Scientist: The target is a GH32 C-terminal domain-containing protein from Gluconobacter, possibly just one domain of it: MAWKLPDSVADCTDFADAVLELQLIIGPDGDVAVLTVAATEDGMFGTEILYDPTRRELVVDRSRSGVLVPDTTFTTRHVAPLSPQDGVVRLRVIVDRSSVEIFAADGLVRMTEVVFPPPHATTVTLGSYAGSACFRSVKARWFR

The starting nanobody, numbered sequentially along its chain, is: EVQLVESGGGLVQAGGSLRLSCVASGITVEIATLAWYRQPPGNERDWVATITRYSPYYADSVKGRFTVSRDNAKNTLYLQMNSLEPEDTATYYCWDFNNQIWGQGTLVTVSS

Structure prediction before any mutation:
């Protein structure tokens, strides 16, 4: 299951200077949830954010975030322990031109990644390994 | 050396189905980022579908009709094409993101 956030540039937002804030809730059921931000529509580039409910882990994989040098690939996947609260995982994700910041558990879990998106990497997708992850209360806001 | 070899192309009637294969060597298909592109006669190469380690992605023109998948034991990427239309006529190419390598292509012709 995937969808593309509408581009709100018609509301006076310049994409070159825009910051995207996402707030979403994952769960309580499902397989691995996958959120891809700063992505191209063809899926070639994107920063992938995963929640694995079996491992209780939040994963950020920036290996496809842009034109990274491949010899550093071992540092492009980062993992944080994250247990559900009230049976769900609440994420706040802030996407800038060169960074992705992820806040979970009301800020107790924070991950910050330097990313290198190509100029048209404005797509957000939501998916899951077997199609059973649940995304609720998805909110998006563009600001400068 | 990374190599990608496509097969399974052919002539099929509109509304029909066809499965393309891309056999890989030099990479592990299970964790690779691989894509299908197609080049209609006289036109530029268009993106069709991508499969990453985590997720598939599809062009709007093929969503619901095409499915990308892989067989890790055979190290092979597949494109299942259903409800084919004459506009799907093209040479189909497999692409490996990390190594920037194309396959040689397989021709699909959809007759009305």
């Amino acid at each position: 299951m995937a969808w593309k956030l509408p581009d709100s540039v018609a509301d006076c937002t310049d994409f070159a200077d825009a910051v995207l804030e996402l707030q979403l809730i994952i769960g309580p059921d499902g397989d691995v949830a996958v959120l891809t931000v700063a992505a191209t529509e063809d899926g070639m580039f994107g920063t992938e954010i995963l929640y694995d409910p079996t491992r209780r882990e939040l994963v950020v994989d920036r290996s496809r975030s842009g034109v990274l040098v491949p010899d550093t690939t071992f540092t492009t996947r980062h993992v944080a322990p994250l247990s559900p609260q009230d049976g769900v995982v609440r994420l706040r994700v802030i996407v800038d031109r060169s960074s992705v910041e992820i806040f979970a558990a009301d800020g107790l879990v924070r991950m910050t990644e330097v990313v290198f998106p190509p100029p048209h990497a404005t797509t957000v997708t939501l998916g899951s390994y077997a199609g059973s992850a649940c995304f609720r209360s998805v909110k998006a806001r563009w600001f400068r | 050396e990374v190599q990608l070899v496509e097969s399974g192309g052919g002539l099929v009637q509109a509304g029909g189905s066809l499965r393309l294969s891309c056999v890989a060597s030099g990479i592990t298909v299970e964790i690779a980022t691989l894509a299908w592109y197609r080049q209609p006669p006289g036109n530029e190469r268009d993106w069709v579908a991508t499969i990453t380690r985590y997720s598939p992605y599809y062009a709007d023109s093929v969503k619901g009709r095409f499915t990308v998948s892989r067989d890790n034991a055979k190290n092979t990427l597949y494109l299942q094409m259903n409800s084919l239309e004459p506009e799907d006529t093209a040479t189909y190419y497999c692409w490996d993101f990390n190594n920037q390598i194309w396959g040689q292509g397989t021709l699909v012709t959809v007759s009305s």

Colleague: Every structure and binding effect here is a computer prediction, not a measurement.

Scientist: The first round is Y54→S in the nanobody's CDR2. The tyrosine lies against the target's V34, E48, L50 and D61, and hydrogen-bonds to D61. How does the variant stack up against the starting design?

Colleague: Far behind it in predicted binding, with no reliable placement on the target. In this setting, serine probably leaves too much of the ring's space empty. The starting design remains the baseline.

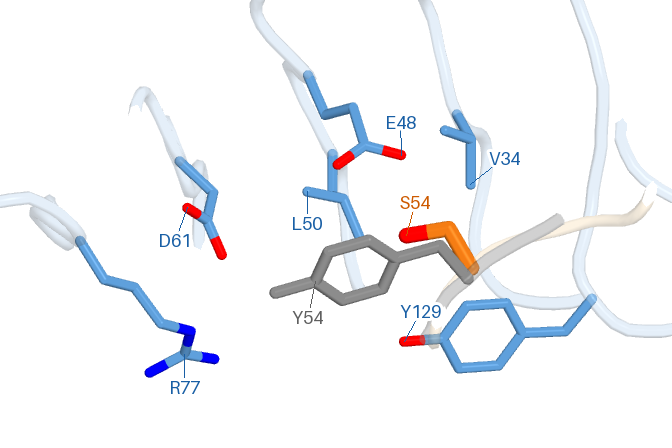
Y54→S overlaid on the earlier pose near target V34, E48, L50 and D61, with the old side chain gray, the new one orange and target residues blue. These views use one predicted model apiece and draw its polar contacts as dashes; some don't hold up in repeat predictions, and the text doesn't count them.

Scientist: CDR2's T50 hydrogen-bonds to the backbone of target D42 and rests against M44. Would T50→Y bind less well than the baseline?

Colleague: Yes, much less well, the prediction says, and no convincing complex forms. A ring is probably too bulky for a spot so close to the target's backbone.

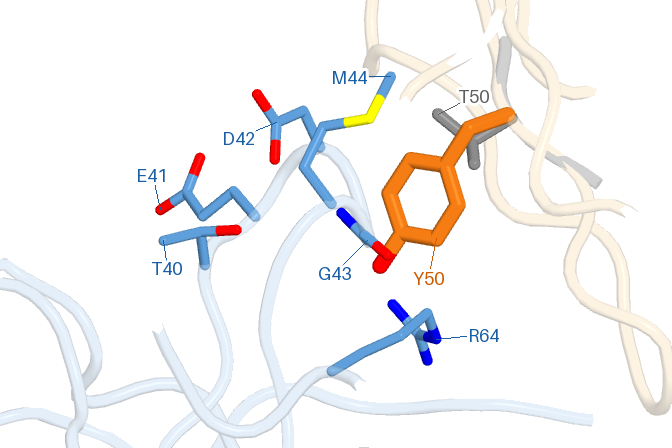
T50→Y overlaid on the earlier pose, beside target D42, G43 and M44.

Scientist: Next come T50→N, Y54→F and Y57→L together, all in CDR2. Besides the T50 and Y54 contacts, this involves Y57's hydrogen bond to target T36 and its contact with G43. Would they help or hurt?

Colleague: Hurt badly, in the model, leaving the binding position uncertain. Each removes a hydroxyl from a residue that makes a hydrogen bond, but this round can't apportion blame.

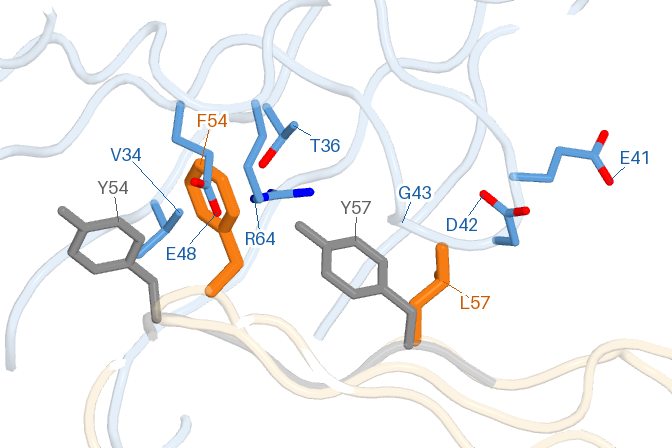
Y54→F and Y57→L overlaid on the earlier pose, near target V34, T36, G43 and E48.

Scientist: Could you tell me whether T50→N alone, at that contact with target D42 and M44, tends to improve or spoil binding?

Colleague: It's predicted to spoil it severely, with no dependable pose, so it could account for the previous result alone. Asparagine can donate hydrogen bonds, but apparently threonine's short reach and shape matter too.

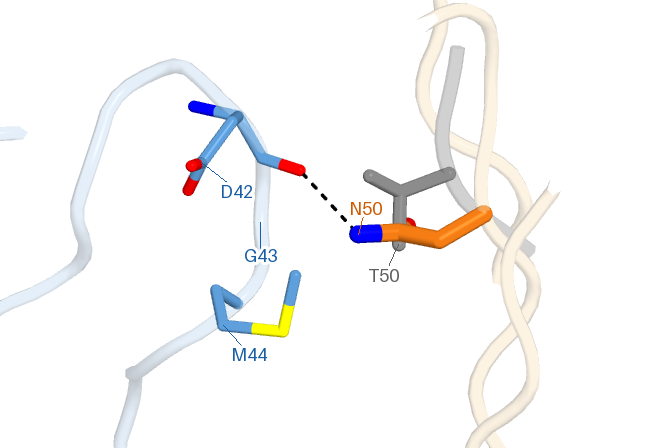
T50→N beside target D42, G43 and M44.

Scientist: Now T52→W, S55→A and Y57→P in CDR2. T52 hydrogen-bonds to target E48 and touches R64, S55 grazes V34, and Y57 meets T36 and G43. How does this compare with the baseline?

Colleague: Its computed binding falls far behind, and it finds no settled position. Added bulk, lost hydroxyls or proline's backbone constraint could each contribute.

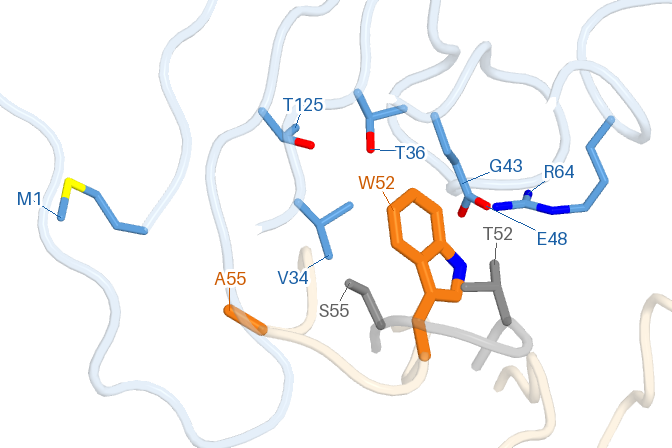
T52→W and S55→A near target V34, T36, E48 and R64.

Scientist: P56, also in CDR2, has no lasting contact with the target. Would P56→K bind less well?

Colleague: No, it's predicted to bind better, and it becomes the baseline. The lysine has no lasting contact either, but its neighbor Y57 now rests against target D42. Removing proline may let the loop adjust, or a positive charge may suit the acidic surface nearby.

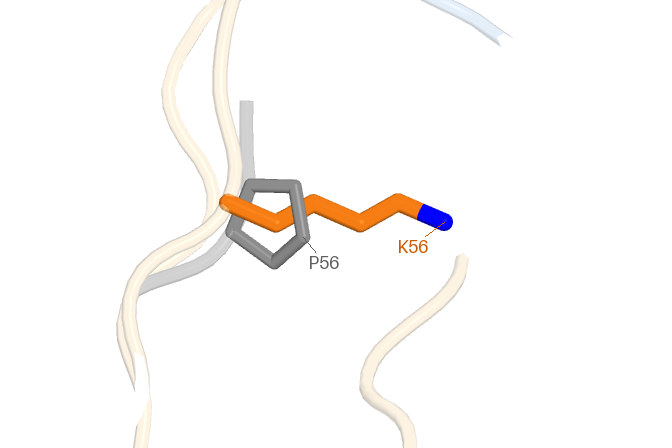
P56→K, with no target residue close enough to be drawn.

Scientist: In this baseline, our Y54 touches target V34, E48, L50, D61 and Y129, with hydrogen bonds to D61 and R77. Would Y54→L help or hurt?

Colleague: Hurt greatly, by the prediction, and the pose becomes unreliable. Leucine is hydrophobic, but it lacks the flat ring and hydroxyl that this arrangement seems to use.

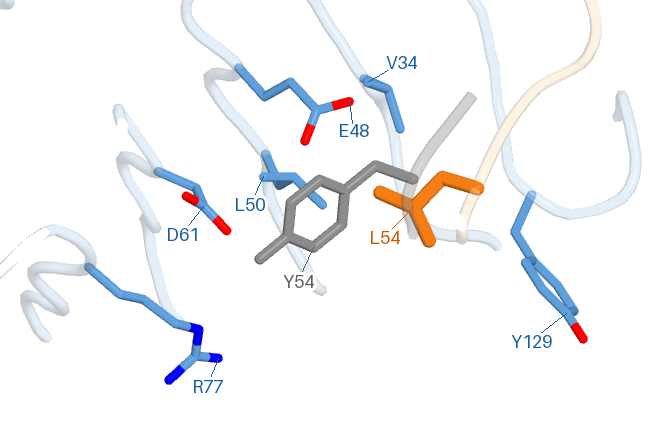
Y54→L among target V34, E48, L50, D61, R77 and Y129.

Scientist: Our Y57 lies against target D42 and G43. Does Y57→D tend to improve or spoil binding?

Colleague: The model has it spoiling binding badly, without a credible complex. It swaps a broad ring for a negative charge near the target's E41 and D42, which probably repel it.

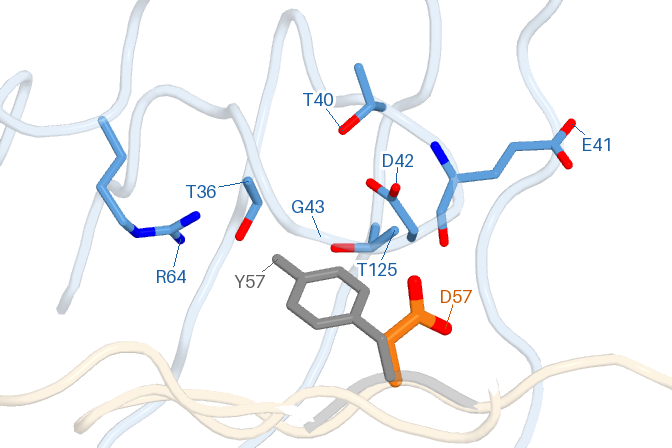
Y57→D overlaid on the earlier pose, near target E41, D42 and G43.

Scientist: Over in CDR1, T33 touches target R64 and hydrogen-bonds to it. How does T33→Q stack up?

Colleague: Far behind the baseline in predicted binding, with no clear placement. Glutamine can hydrogen-bond too, but it may be too long for the space beside R64.

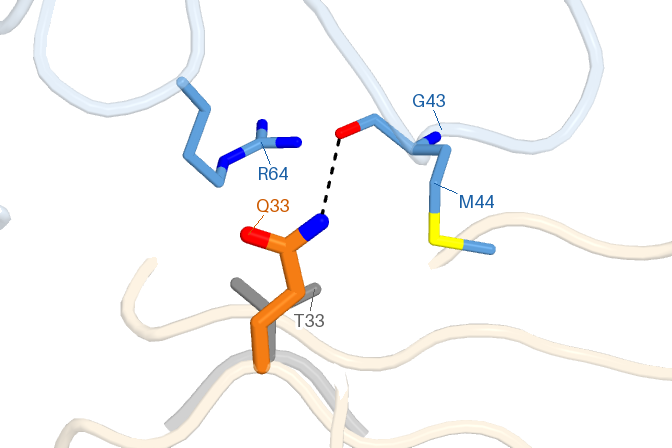
T33→Q near target G43, M44 and R64.

Scientist: Back to our T50, still bonded to the target's D42 backbone and touching M44. Would T50→R bind less well?

Colleague: Yes, far less well in the model, and no trustworthy pose emerges. A positive charge near D42 sounds attractive, but the bond here is to backbone. Like tyrosine and asparagine, arginine probably doesn't fit where threonine does.

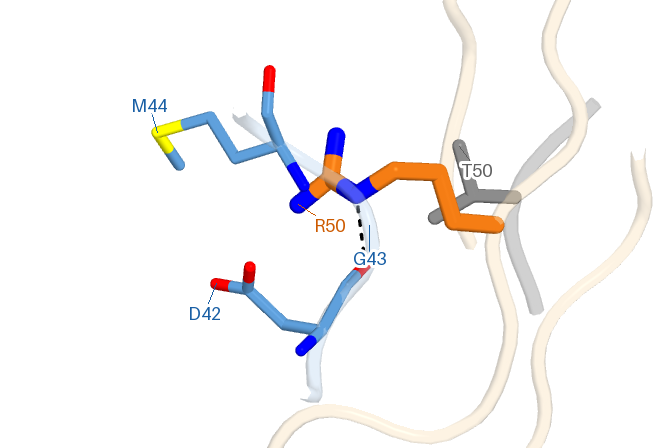
T50→R beside target D42, G43 and M44.

Scientist: Would Y57→E, replacing the ring that lies on target D42 and G43, help or hurt?

Colleague: It's expected to hurt severely, again leaving the pose unresolved. Extra length doesn't rescue an acidic side chain, which likely suffers the same repulsion and lost ring contact as aspartate.

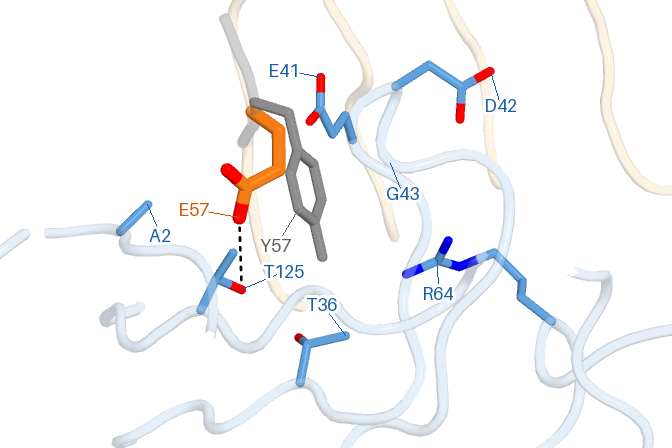
Y57→E near target E41, D42 and G43.

Scientist: Our S55 only brushes target V34, T36 and E48. Does S55→G improve or spoil binding?

Colleague: It tends to spoil it in the prediction, though less drastically, and the baseline stands. Glycine keeps no consistent contact with those strands. Even light contact may count, or glycine may make CDR2 too flexible.

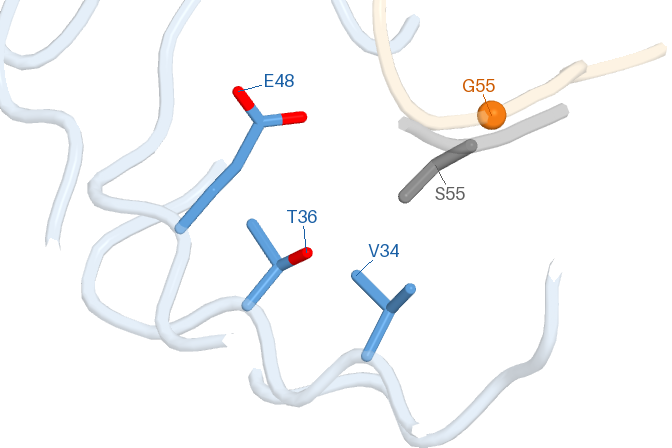
S55→G near target V34, T36 and E48.

Scientist: How does T33→V compare with the baseline? That's the threonine touching and hydrogen-bonding to target R64.

Colleague: It's ahead in predicted binding, and we carry it forward with K56. Valine keeps the R64 contact without the hydrogen bond, suggesting that a compact, branched shape matters more than polarity.

The interface also shifts. Our E30 hydrogen-bonds to target Y129, our R53 rests on Y129, and our Y54 forms a backbone-to-backbone hydrogen bond with target S128. Our T52 largely lets go of R64, and R53 no longer sits near the target's similarly charged R77, which may also help.

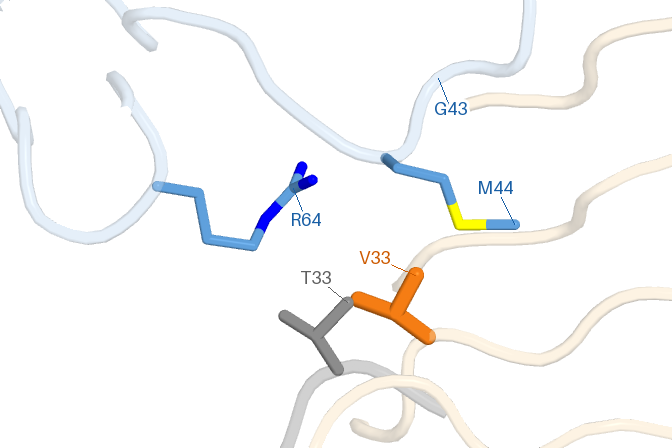
T33→V near target G43, M44 and R64.

Scientist: Next are V33→I, T52→S and Y54→D. V33 rests on target R64, and T52 skims G43 and R64. Y54 now touches V32, V34, L50 and Y129, alongside its backbone bond to S128. Would this variant bind less well?

Colleague: Yes, its computed binding is much poorer, with no firm placement. Aspartate may be unwelcome on that largely hydrophobic patch, and isoleucine may crowd R64, but neither is isolated here.

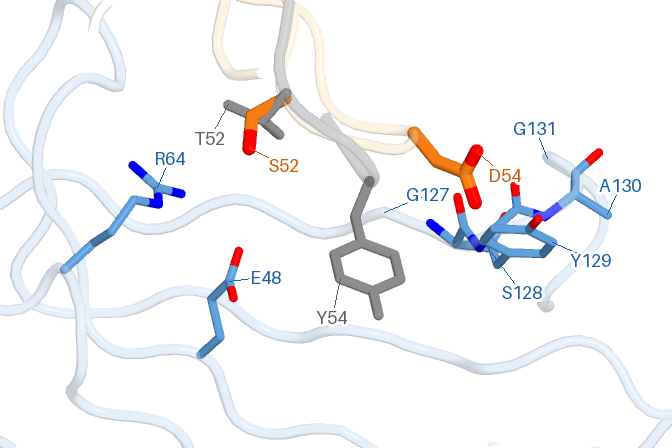
Y54→D and T52→S overlaid on the earlier pose, near target E48, R64, S128 and Y129.

Scientist: With our Y54 in that new setting, against target V32, V34, L50 and Y129, would Y54→S help or hurt?

Colleague: Hurt heavily, according to the model, which gives no reliable complex. Serine could still make the backbone bond to S128, but on its own it apparently can't compensate for the missing ring.

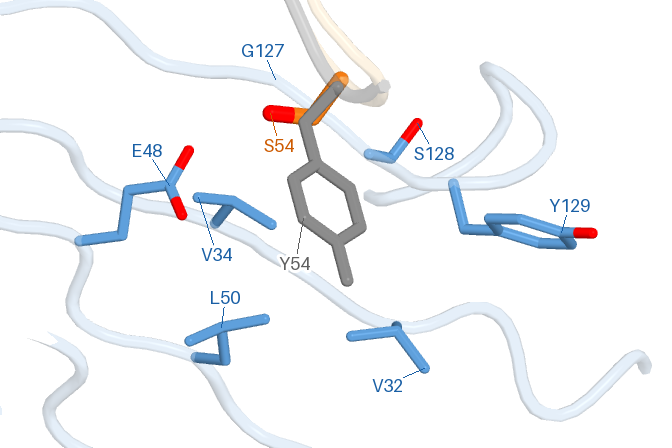
Y54→S overlaid on the earlier pose, near target V32, V34, L50, S128 and Y129.

Scientist: Our S55 now lightly touches target T36, T125 and G127. Does S55→T tend to improve or spoil binding?

Colleague: It seems to do neither in the prediction, so the baseline keeps serine. Threonine grazes the same residues, suggesting there's room for its methyl group but little gain from it here.

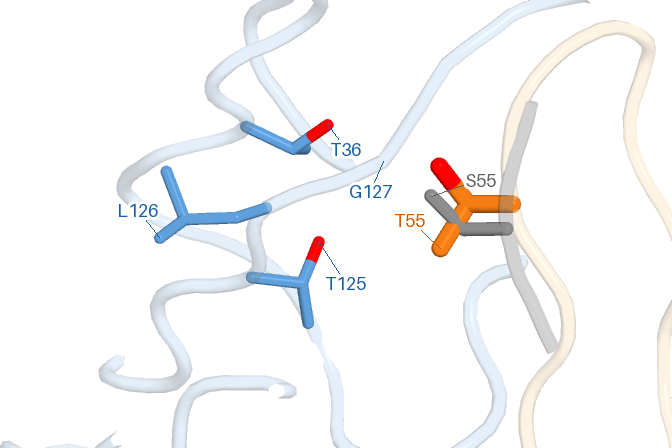
S55→T near target T36, T125 and G127.

Scientist: How does T52→W alone stack up, given that T52 makes only glancing contact with target G43 and R64?

Colleague: Far behind the baseline, as modelled. Tryptophan does reach target E48, D61 and R64, and our S55 gains a hydrogen bond to E48. But our E30 and R53 lose Y129, and framework Y37 loses target M44. The large ring probably buys local contact by displacing the rest of the nanobody.

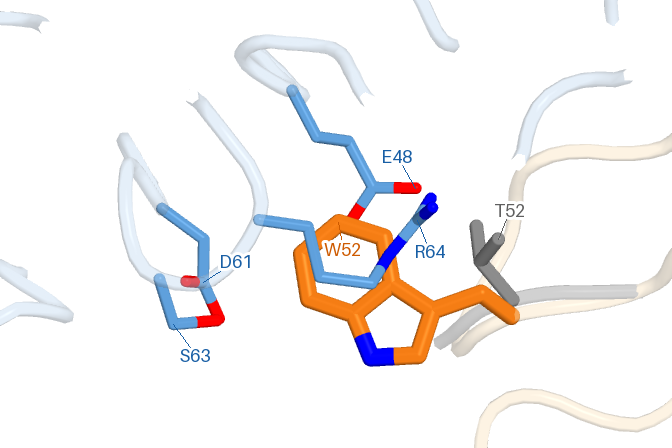
T52→W near target E48, D61 and R64, with the old binder overlaid on the new pose.

Scientist: Now Y54→S, S55→T and F97→L together. Y54 covers target V32, V34, L50 and Y129 and bonds to the S128 backbone. S55 brushes T36, T125 and G127, and F97, in CDR3, lies against M44 and F45. Would this bind less well?

Colleague: No, it's predicted to bind better, and all three edits are kept. Our S54 retains the backbone bond and touches target V34, S128 and Y129. T55 settles against T125, and L97 keeps M44 but not F45. Our E30 loses its hydrogen bond to Y129.

On the same baseline, Y54→S alone was strongly unfavorable and S55→T neutral, while F97→L is untested alone, so no single edit earns the credit. Perhaps shrinking both aromatic side chains lets CDR2 sit closer to the target's strands, but the contacts don't establish that.

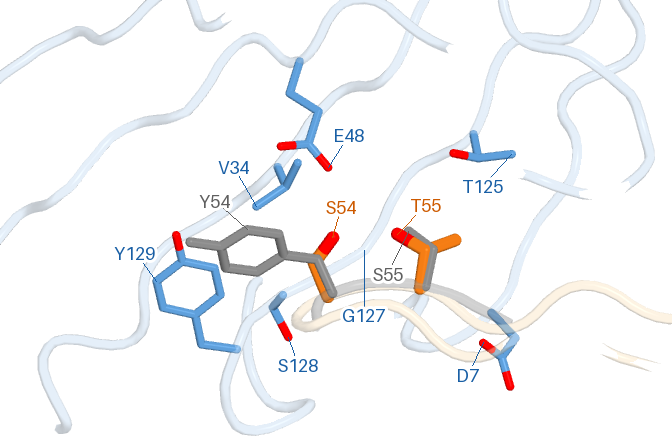
Y54→S and S55→T near target V34, T125, G127, S128 and Y129.

Scientist: Which design comes out best overall?

Colleague: That one, carrying T33→V, Y54→S, S55→T, P56→K and F97→L. It's predicted to bind far better than the start, with a confidently modelled interface. Its sequence is: EVQLVESGGGLVQAGGSLRLSCVASGITVEIAVLAWYRQPPGNERDWVATITRSTKYYADSVKGRFTVSRDNAKNTLYLQMNSLEPEDTATYYCWDLNNQIWGQGTLVTVSS

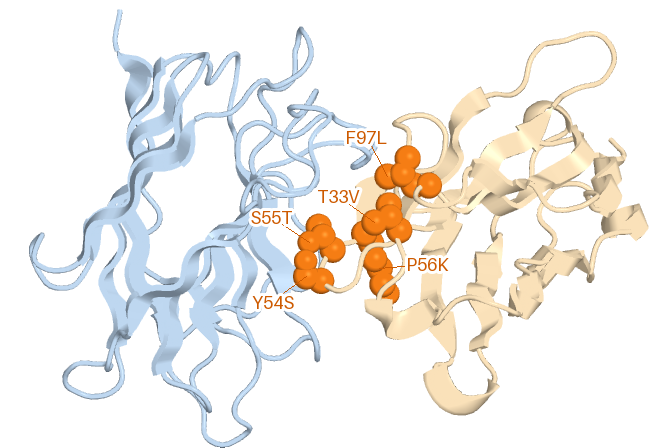
The final complex, with the target pale blue, the binder pale orange and side chains that differ from the start as orange spheres.

Scientist: So what does this target want from a binder?

Colleague: The predictions favor a close fit around the target's loop from E41 to M44. The binder's Y37, W95 and L97 give M44 hydrophobic company, and framework W47 lies against E41 and D42, though Y37, W47 and W95 were never varied. Position 50 favors threonine, hydrogen-bonded to the D42 backbone. Position 57 favors tyrosine, which covers D42 and G43 and ends up hydrogen-bonded to target T125. Against target R64, position 33 favors a compact valine.

Along the target's strands, the predictions favor a backbone bond from binder position 54 to S128, with R53 on the neighboring Y129 and a small hydroxyl-bearing residue at 55. Lysine is preferred to proline at 56, and in the final design it touches target D7.

They argue against larger side chains at 50, glutamine at 33, tryptophan at 52, glycine at 55 and acids at 57. They also argue against removing the ring at 54 on its own: serine is favored there only in the company of T55 and L97.